# A nanobody interface on adenylyl-sulfate kinase

The target, adenylyl-sulfate kinase from Planctomycetia: MLIAMAGLPGSGKSTLASRLAEALGGVVLSKDVVRAALFAPSVLDYSAAQDEIAMSAVYRAADYILRADPGRAVFLDGRTFSKPGQLDAPIALAASLNQPLQVIECACSDTLACARLEADHRAGTHPAGNRTPEMYAGVRAAAVPLTVPRLTLDTGALSLEDCVSRALAYLSRH

The starting nanobody, numbered sequentially along its chain: DVQLVESGGGLVQPGGSLRLSCAASESIFSSALLAWYRQGPGEQRELVAVIFASGLTDYADSVKGRFTISRDNAKNMVYLLMSNLRPEDTAVYYCNRRRRDPWGQGTQVTVSS

Structure prediction before any mutation:
Amino acid sequence: MLIAMAGLPGSGKSTLASRLAEALGGVVLSKDVVRAALFAPSVLDYSAAQDEIAMSAVYRAADYILRADPGRAVFLDGRTFSKPGQLDAPIALAASLNQPLQVIECACSDTLACARLEADHRAGTHPAGNRTPEMYAGVRAAAVPLTVPRLTLDTGALSLEDCVSRALAYLSRH
Amino acid sequence: DVQLVESGGGLVQPGGSLRLSCAASESIFSSALLAWYRQGPGEQRELVAVIFASGLTDYADSVKGRFTISRDNAKNMVYLLMSNLRPEDTAVYYCNRRRRDPWGQGTQVTVSS
Repeated sequence: MLIAMAGLPGSGKSTLASRLAEALGGVVLSKDVVRAALFAPSVLDYSAAQDEIAMSAVYRAADYILRADPGRAVFLDGRTFSKPGQLDAPIALAASLNQPLQVIECACSDTLACARLEADHRAGTHPAGNRTPEMYAGVRAAAVPLTVPRLTLDTGALSLEDCVSRALAYLSRH
Repeated sequence: DVQLVESGGGLVQPGGSLRLSCAASESIFSSALLAWYRQGPGEQRELVAVIFASGLTDYADSVKGRFTISRDNAKNMVYLLMSNLRPEDTAVYYCNRRRRDPWGQGTQVTVSS
């Protein structure tokens, strides 16, 4: 199973992905973890080029895992999928594997997203050091609505357990 | 590719019980989910029960409290215990890991009054 985790920064998609991977015996492939591992602090610039390199590694790893074990769940985390064409690569990958791409979108208020980002930044708990309210504003302004079949979860209104329950039901039916 | 072979179907009276079995050709331990589906005459195939890799289960509302899905990873087996069977449970039953795997022959369950 190939699952794309969509949503703006601070929407809770990484937490949900981790919980779903536990339930499904699957793996999370995180762009932010891969980028931090590939680019030492002296060369880390968060550029579009570094983002594409990290995502290329994520997609190649997903392809390897799912060719060896088509029944395993693989979560693509760390890209918002909020810009035109960002889903083209995972759609093509899923098609090459003869599997559907499943999309789970996490949404919440801008206020809650920014509060989450500020808390993570202060604690230093996220692999990406550039997750600030200023970065959020830029990503939000450039975002367009998804047009693909998906599950949308309001992570500000639903508990984490409710999100997990709804996502598992969706993944089993689609 | 994993081949899934269903068995244990038959003719049963209303209120009766059956246990369906699904044998896998290779390990299903790492599979994200395993599910039972059914298809009645002239109907589309519908999800009946699912078991996730964690052991969590979920059921269609029409079978909740009557059917139990389970698995034995050591034997590569998936089971569906069906209790209090009704005429509307009459269908061909299939097991699958995901909707895109090849479907097996299925096993016929007939509940007749």

The site combines a helix end at target A23 and L24, the C-terminal helix around target L168 and S172, and loops carrying target D69, G71, Q99 and P100. The binder's CDR2 meets both helices, CDR1 reaches from them to the D69 loop, and CDR3 touches the Q99 loop. Nothing here is measured in a laboratory: every structure and effect is computed.

## The CDR1 and CDR2 edge

Round 1 combines S30→Q, V50→L and S54→N. Binder S30 hydrogen-bonds to target D69, V50 lies against target S172, and S54 hydrogen-bonds to the backbone of target A23. Grafting these mutations onto the starting design greatly loosens its predicted grip. No reliable pose emerges, and since all three side chains grow, crowding is possible at any of them.

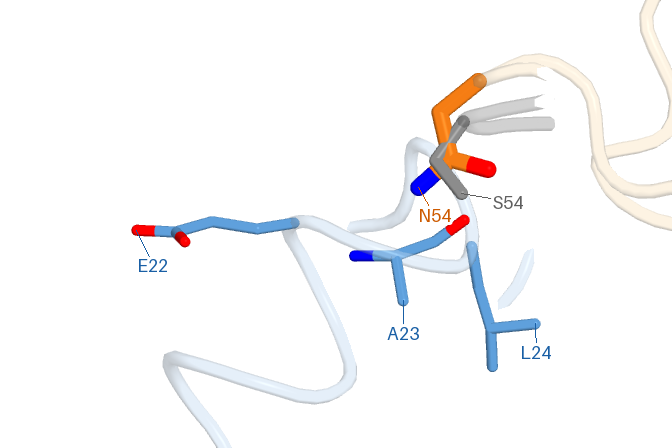
S54→N, overlaid on the earlier pose beside target E22, A23 and L24, with the old side chain gray, the new one orange and target residues blue. Dashes in these pictures mark polar contacts in a single prediction; the description keeps to bonds found in a majority of the models.

Round 2 makes S30→T, A53→L and S54→E, replacing both hydrogen-bonding serines and the alanine that rests on target L24. With these in place, the binder is predicted to underperform the working design by a wide margin. Its placement is uncertain, and no single mutation can be blamed.

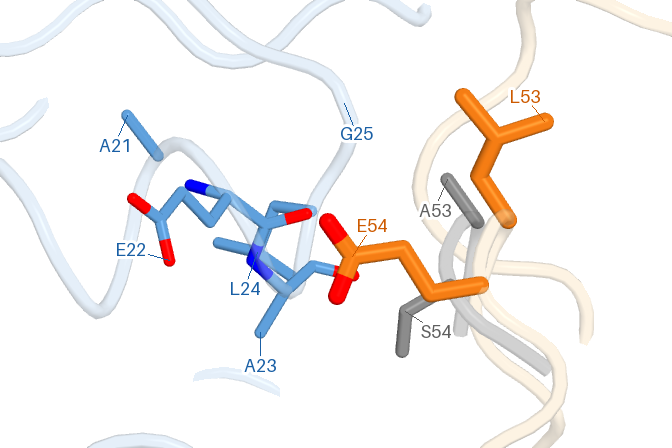
S54→E and A53→L, overlaid on the earlier pose near target A23, L24 and G25.

Round 3 applies S30→Q alone to the partner of target D69. Afterwards, the modelled binder holds on far more loosely than the working design. Q30 only grazes target D69 and R72, and the hydrogen bond is gone. Glutamine is probably too long to reproduce serine's geometry, which could by itself explain round 1.

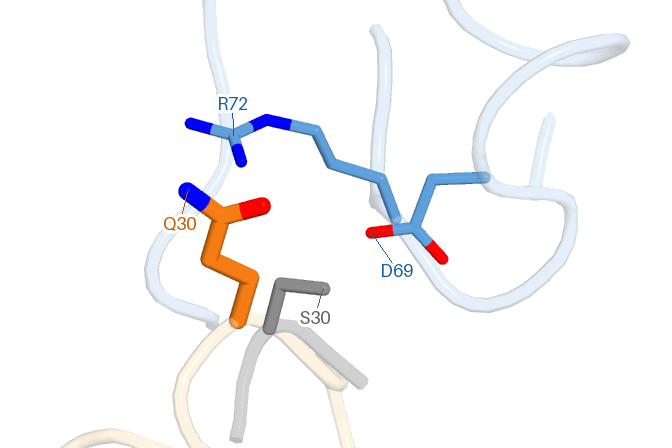
S30→Q beside target D69 and R72.

Round 4 introduces S31→E, S54→D and L56→M. Binder S54 bonds to target A23, while S31 brushes target L24 and G71, and L56 brushes target A23 and L168. The complex is expected to form much less readily, and no dependable pose is found. Aspartate lacks serine's hydroxyl donor, one possible cause among the three changes.

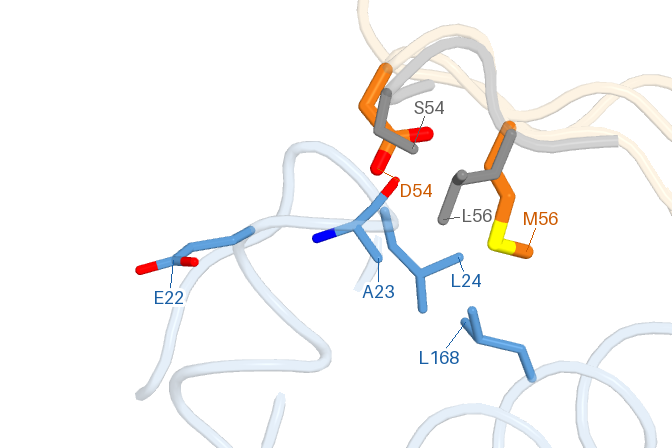
S54→D and L56→M, overlaid on the earlier pose near target A23, L24 and L168.

Round 5 brings S31→Y, L33→I and A53→R. Binder S31 lies at the margin of the site, L33 rests on target S172, and A53 on target L24. The predicted affinity trails that of the working design badly. The pose is too uncertain to show whether added bulk, branching or charge is responsible.

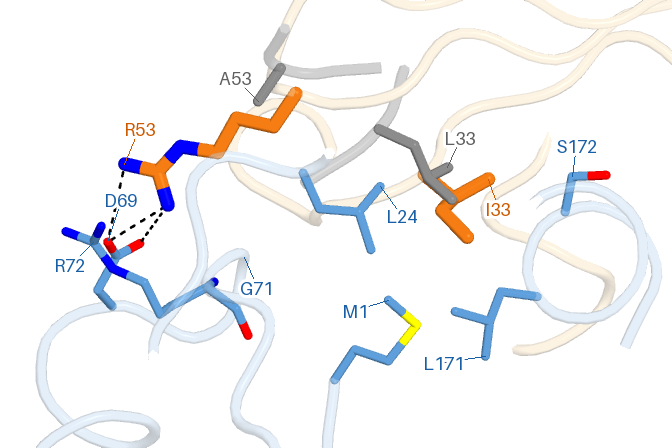
A53→R and L33→I near target L24, G71 and S172.

## CDR2 between the helices

Round 6 pairs F52→G with R97→H. The binder's F52 ring spans target L24, L168 and S172, whereas R97 hardly reaches target G71. The computed effect is strongly unfavorable for binding, with no settled pose. Glycine removes a hydrophobic bridge between the helices, a likely cost, though R97→H may contribute.

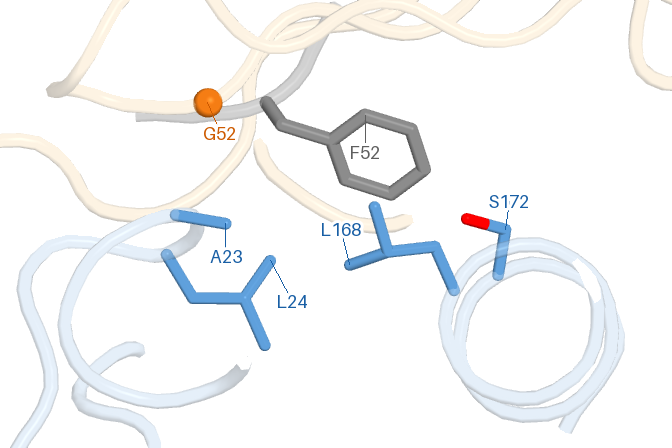
F52→G amid target L24, L168 and S172.

Round 7 changes that bridging ring alone, through F52→M. This sharply weakens the predicted grip and again leaves the pose unresolved. Methionine is hydrophobic but flexible, so the position seems to need the flat, rigid surface of an aromatic ring.

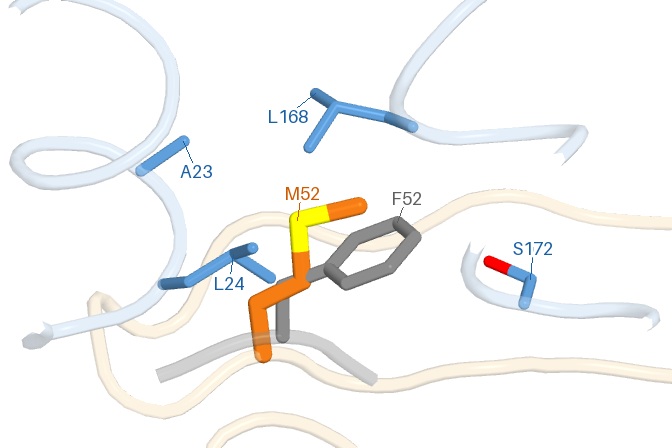
F52→M amid target L24, L168 and S172.

Round 8 makes L33→F, A53→V and S54→Y, at positions touching target S172, L24 and A23, respectively. In the prediction, this binder falls far short of the working design and has no trustworthy pose. The culprit is unknown, although every variant so far that replaces binder S54 has fared poorly.

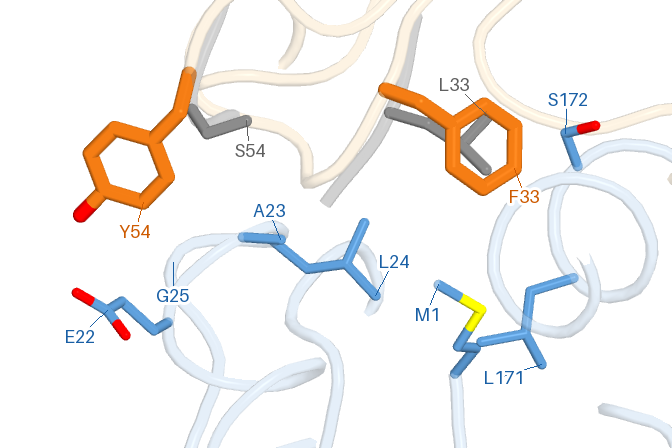
S54→Y and L33→F near target A23, L24, L171 and S172.

Round 9 tries A53→N, exchanging the methyl group against target L24 for a polar amide. The binder is predicted to hold on much more loosely than the working design, which is still the starting sequence. With no credible pose, contacts cannot explain the loss in this background.

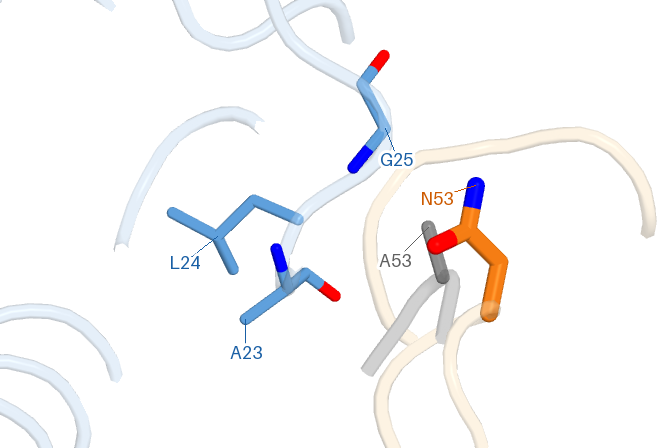
A53→N beside target A23, L24 and G25.

## CDR3 and the CDR2 turn

Round 10 introduces R98→N and R100→Q in CDR3. Binder R98 has no stable partner, and R100 lies against target Q99 and P100. The complex is expected to form more readily, and this variant becomes the working design. Binder N98 now meets target M1, while Q100 rests on target P70 and hydrogen-bonds to its backbone. Binder S31 also settles against target G71, and R99 bonds to the backbone of target S172. Shorter, neutral amides may let the loop sit closer than arginines do, but the two mutations share the credit.

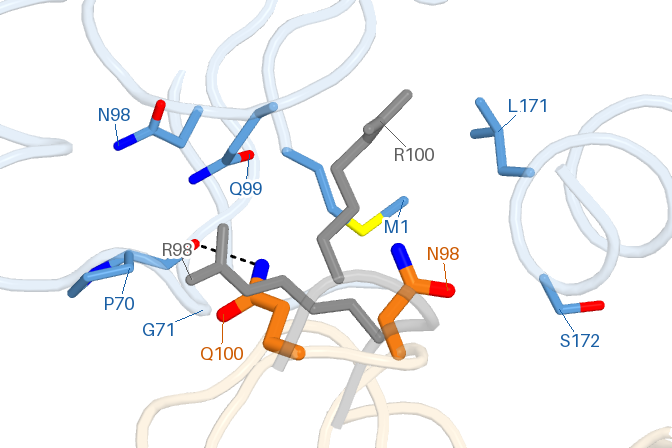
R98→N and R100→Q near target M1, P70, G71 and Q99.

Round 11 combines L56→I, Y59→S and N98→L. Binder L56 and Y59 only skim target L168 and R173, respectively, and N98 touches target M1. The computed affinity lies far below that of the working design, and the pose becomes unreliable. Losing the amide at position 98 may matter, but it is not tested separately.

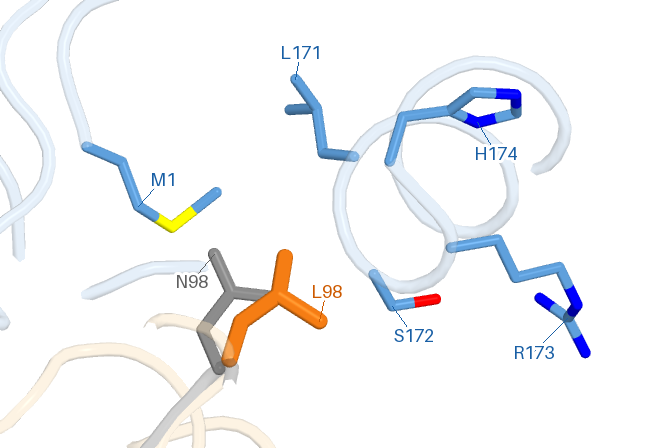
N98→L, overlaid on the earlier pose near target M1, L171 and S172.

Round 12 applies A53→N to the current working design, where the alanine still rests on target L24. The predicted effect is favorable for binding, and the mutation is kept. Binder N53 touches both target L24 and G25. Elsewhere, binder A32 gains target M1 and R97 forms a salt bridge with target D69, while S31 leaves target G71. Only the two CDR3 mutations distinguish this variant from that of round 9, so they may stabilize a pose in which asparagine fits.

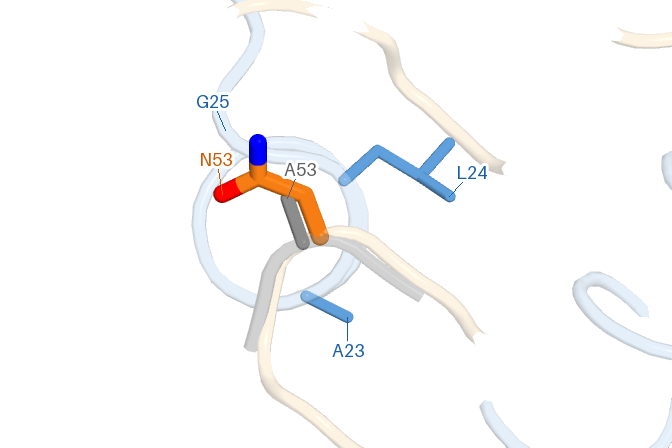
A53→N beside target A23, L24 and G25.

## The face of the C-terminal helix

Round 13 makes D58→E and Y59→S. Binder D58 forms a salt bridge with target R173, which Y59 touches only lightly. Adding these mutations loosens the predicted grip, so the working design stands. E58 lies against target A169 without the bridge, and S59 makes no lasting contact. Binder L47 shifts from target R173 to S172, S31 regains target G71, and R97 loses its bridge to target D69. Glutamate's extra methylene may misplace the charge, though the loss of tyrosine could also count.

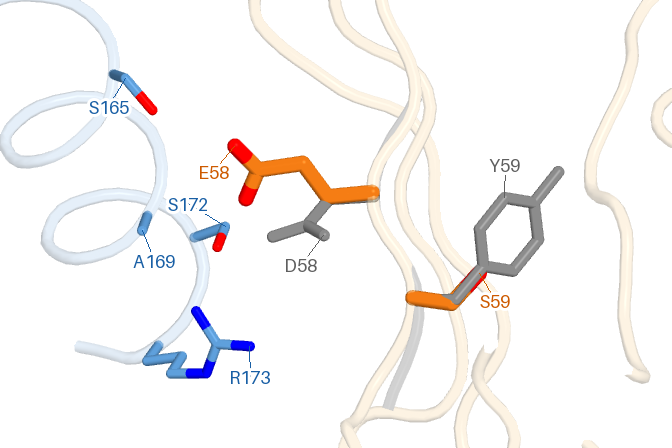
D58→E and Y59→S near target A169, S172 and R173.

Round 14 brings L33→F, F52→Y and R99→N. Binder L33 touches target S172, F52 spans target L24, L168 and S172, and R99 bonds to the backbone of target S172 while leaning on target R173. With these in place, the binder is predicted to outperform the working design, and all three are carried forward.

Binder F33 reaches target M1, L171 and S172, and N99 rests on target S172. Y52 gives up that serine but still covers both leucines, adding a hydrogen bond to the backbone of target L168. Binder Y37 and N98 gain bonds to the backbones of target S172 and G71, respectively, and Q100 meets target P100. Binder A32 loses target M1 and A73, and V50 loses target S172. Broader aromatic packing and new hydrogen bonds plausibly outweigh these losses, though no mutation is isolated. Round 8 also contained L33→F, so its value may depend on its neighbors.

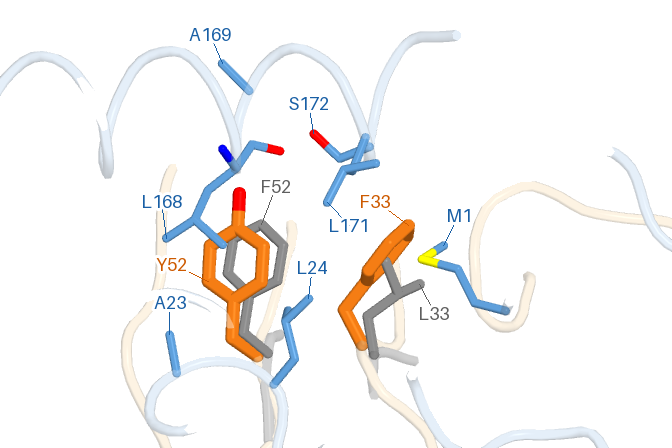
F52→Y and L33→F amid target M1, L24, L168, L171 and S172.

Round 15 makes L56→A, shortening a side chain that just reaches target L168. The modelled binder holds on about as tightly as the working design, which is retained. A56 has no steady contact, and binder N53 loses a backbone hydrogen bond to target A23. The leucine appears to contribute little.

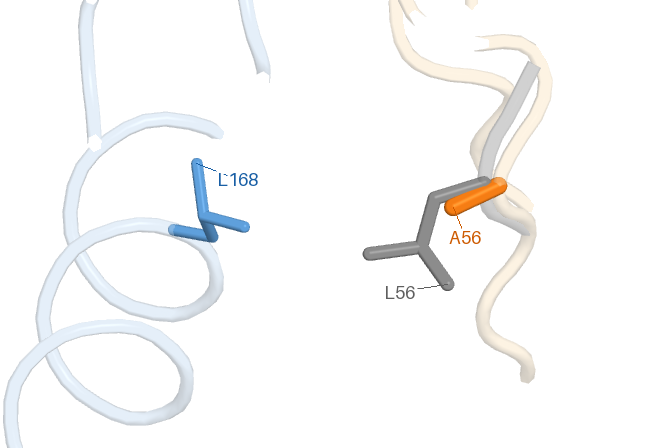
L56→A beside target L168.

## The complete interface

The best design is that of round 14, carrying L33→F, F52→Y, A53→N, R98→N, R99→N and R100→Q. Its interface is modelled with confidence, and its predicted binding far exceeds that of the start.

Its sequence is: DVQLVESGGGLVQPGGSLRLSCAASESIFSSAFLAWYRQGPGEQRELVAVIYNSGLTDYADSVKGRFTISRDNAKNMVYLLMSNLRPEDTAVYYCNRNNQDPWGQGTQVTVSS

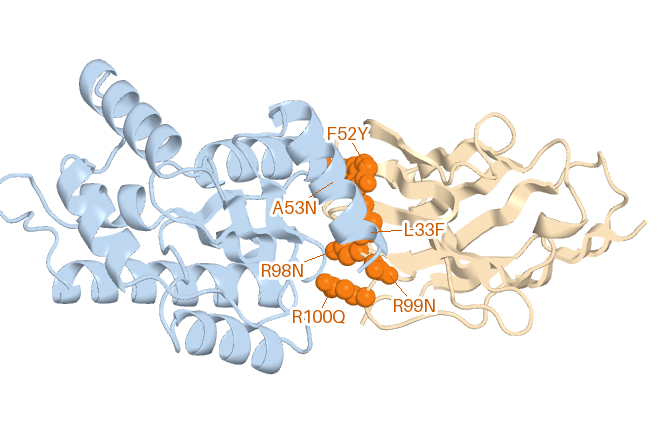
The final complex, with the target pale blue, the binder pale orange and side chains that differ from the start as orange spheres.

The predictions favor aromatic rings at the center of this site: tyrosine at binder position 52, across target L24 and L168, and phenylalanine at 33, against target M1, L171 and S172. Around them they favor compact polar residues, many bonding to the target's backbone. Binder S30 pairs with target D69, S54 with target A23, and N98 with target G71. Neutral amides at binder positions 98 to 100 fare better as a group than arginines, and N53 helps only in the background carrying N98 and Q100. Binder D58 seems worth keeping for target R173, whereas position 56 tolerates alanine.

The predictions argue against glutamine at binder position 30 and a nonaromatic residue at 52. Less certainly, because these changes occur only in combinations, they also argue against enlarging S54, lengthening D58, replacing Y59 with serine or making position 98 hydrophobic.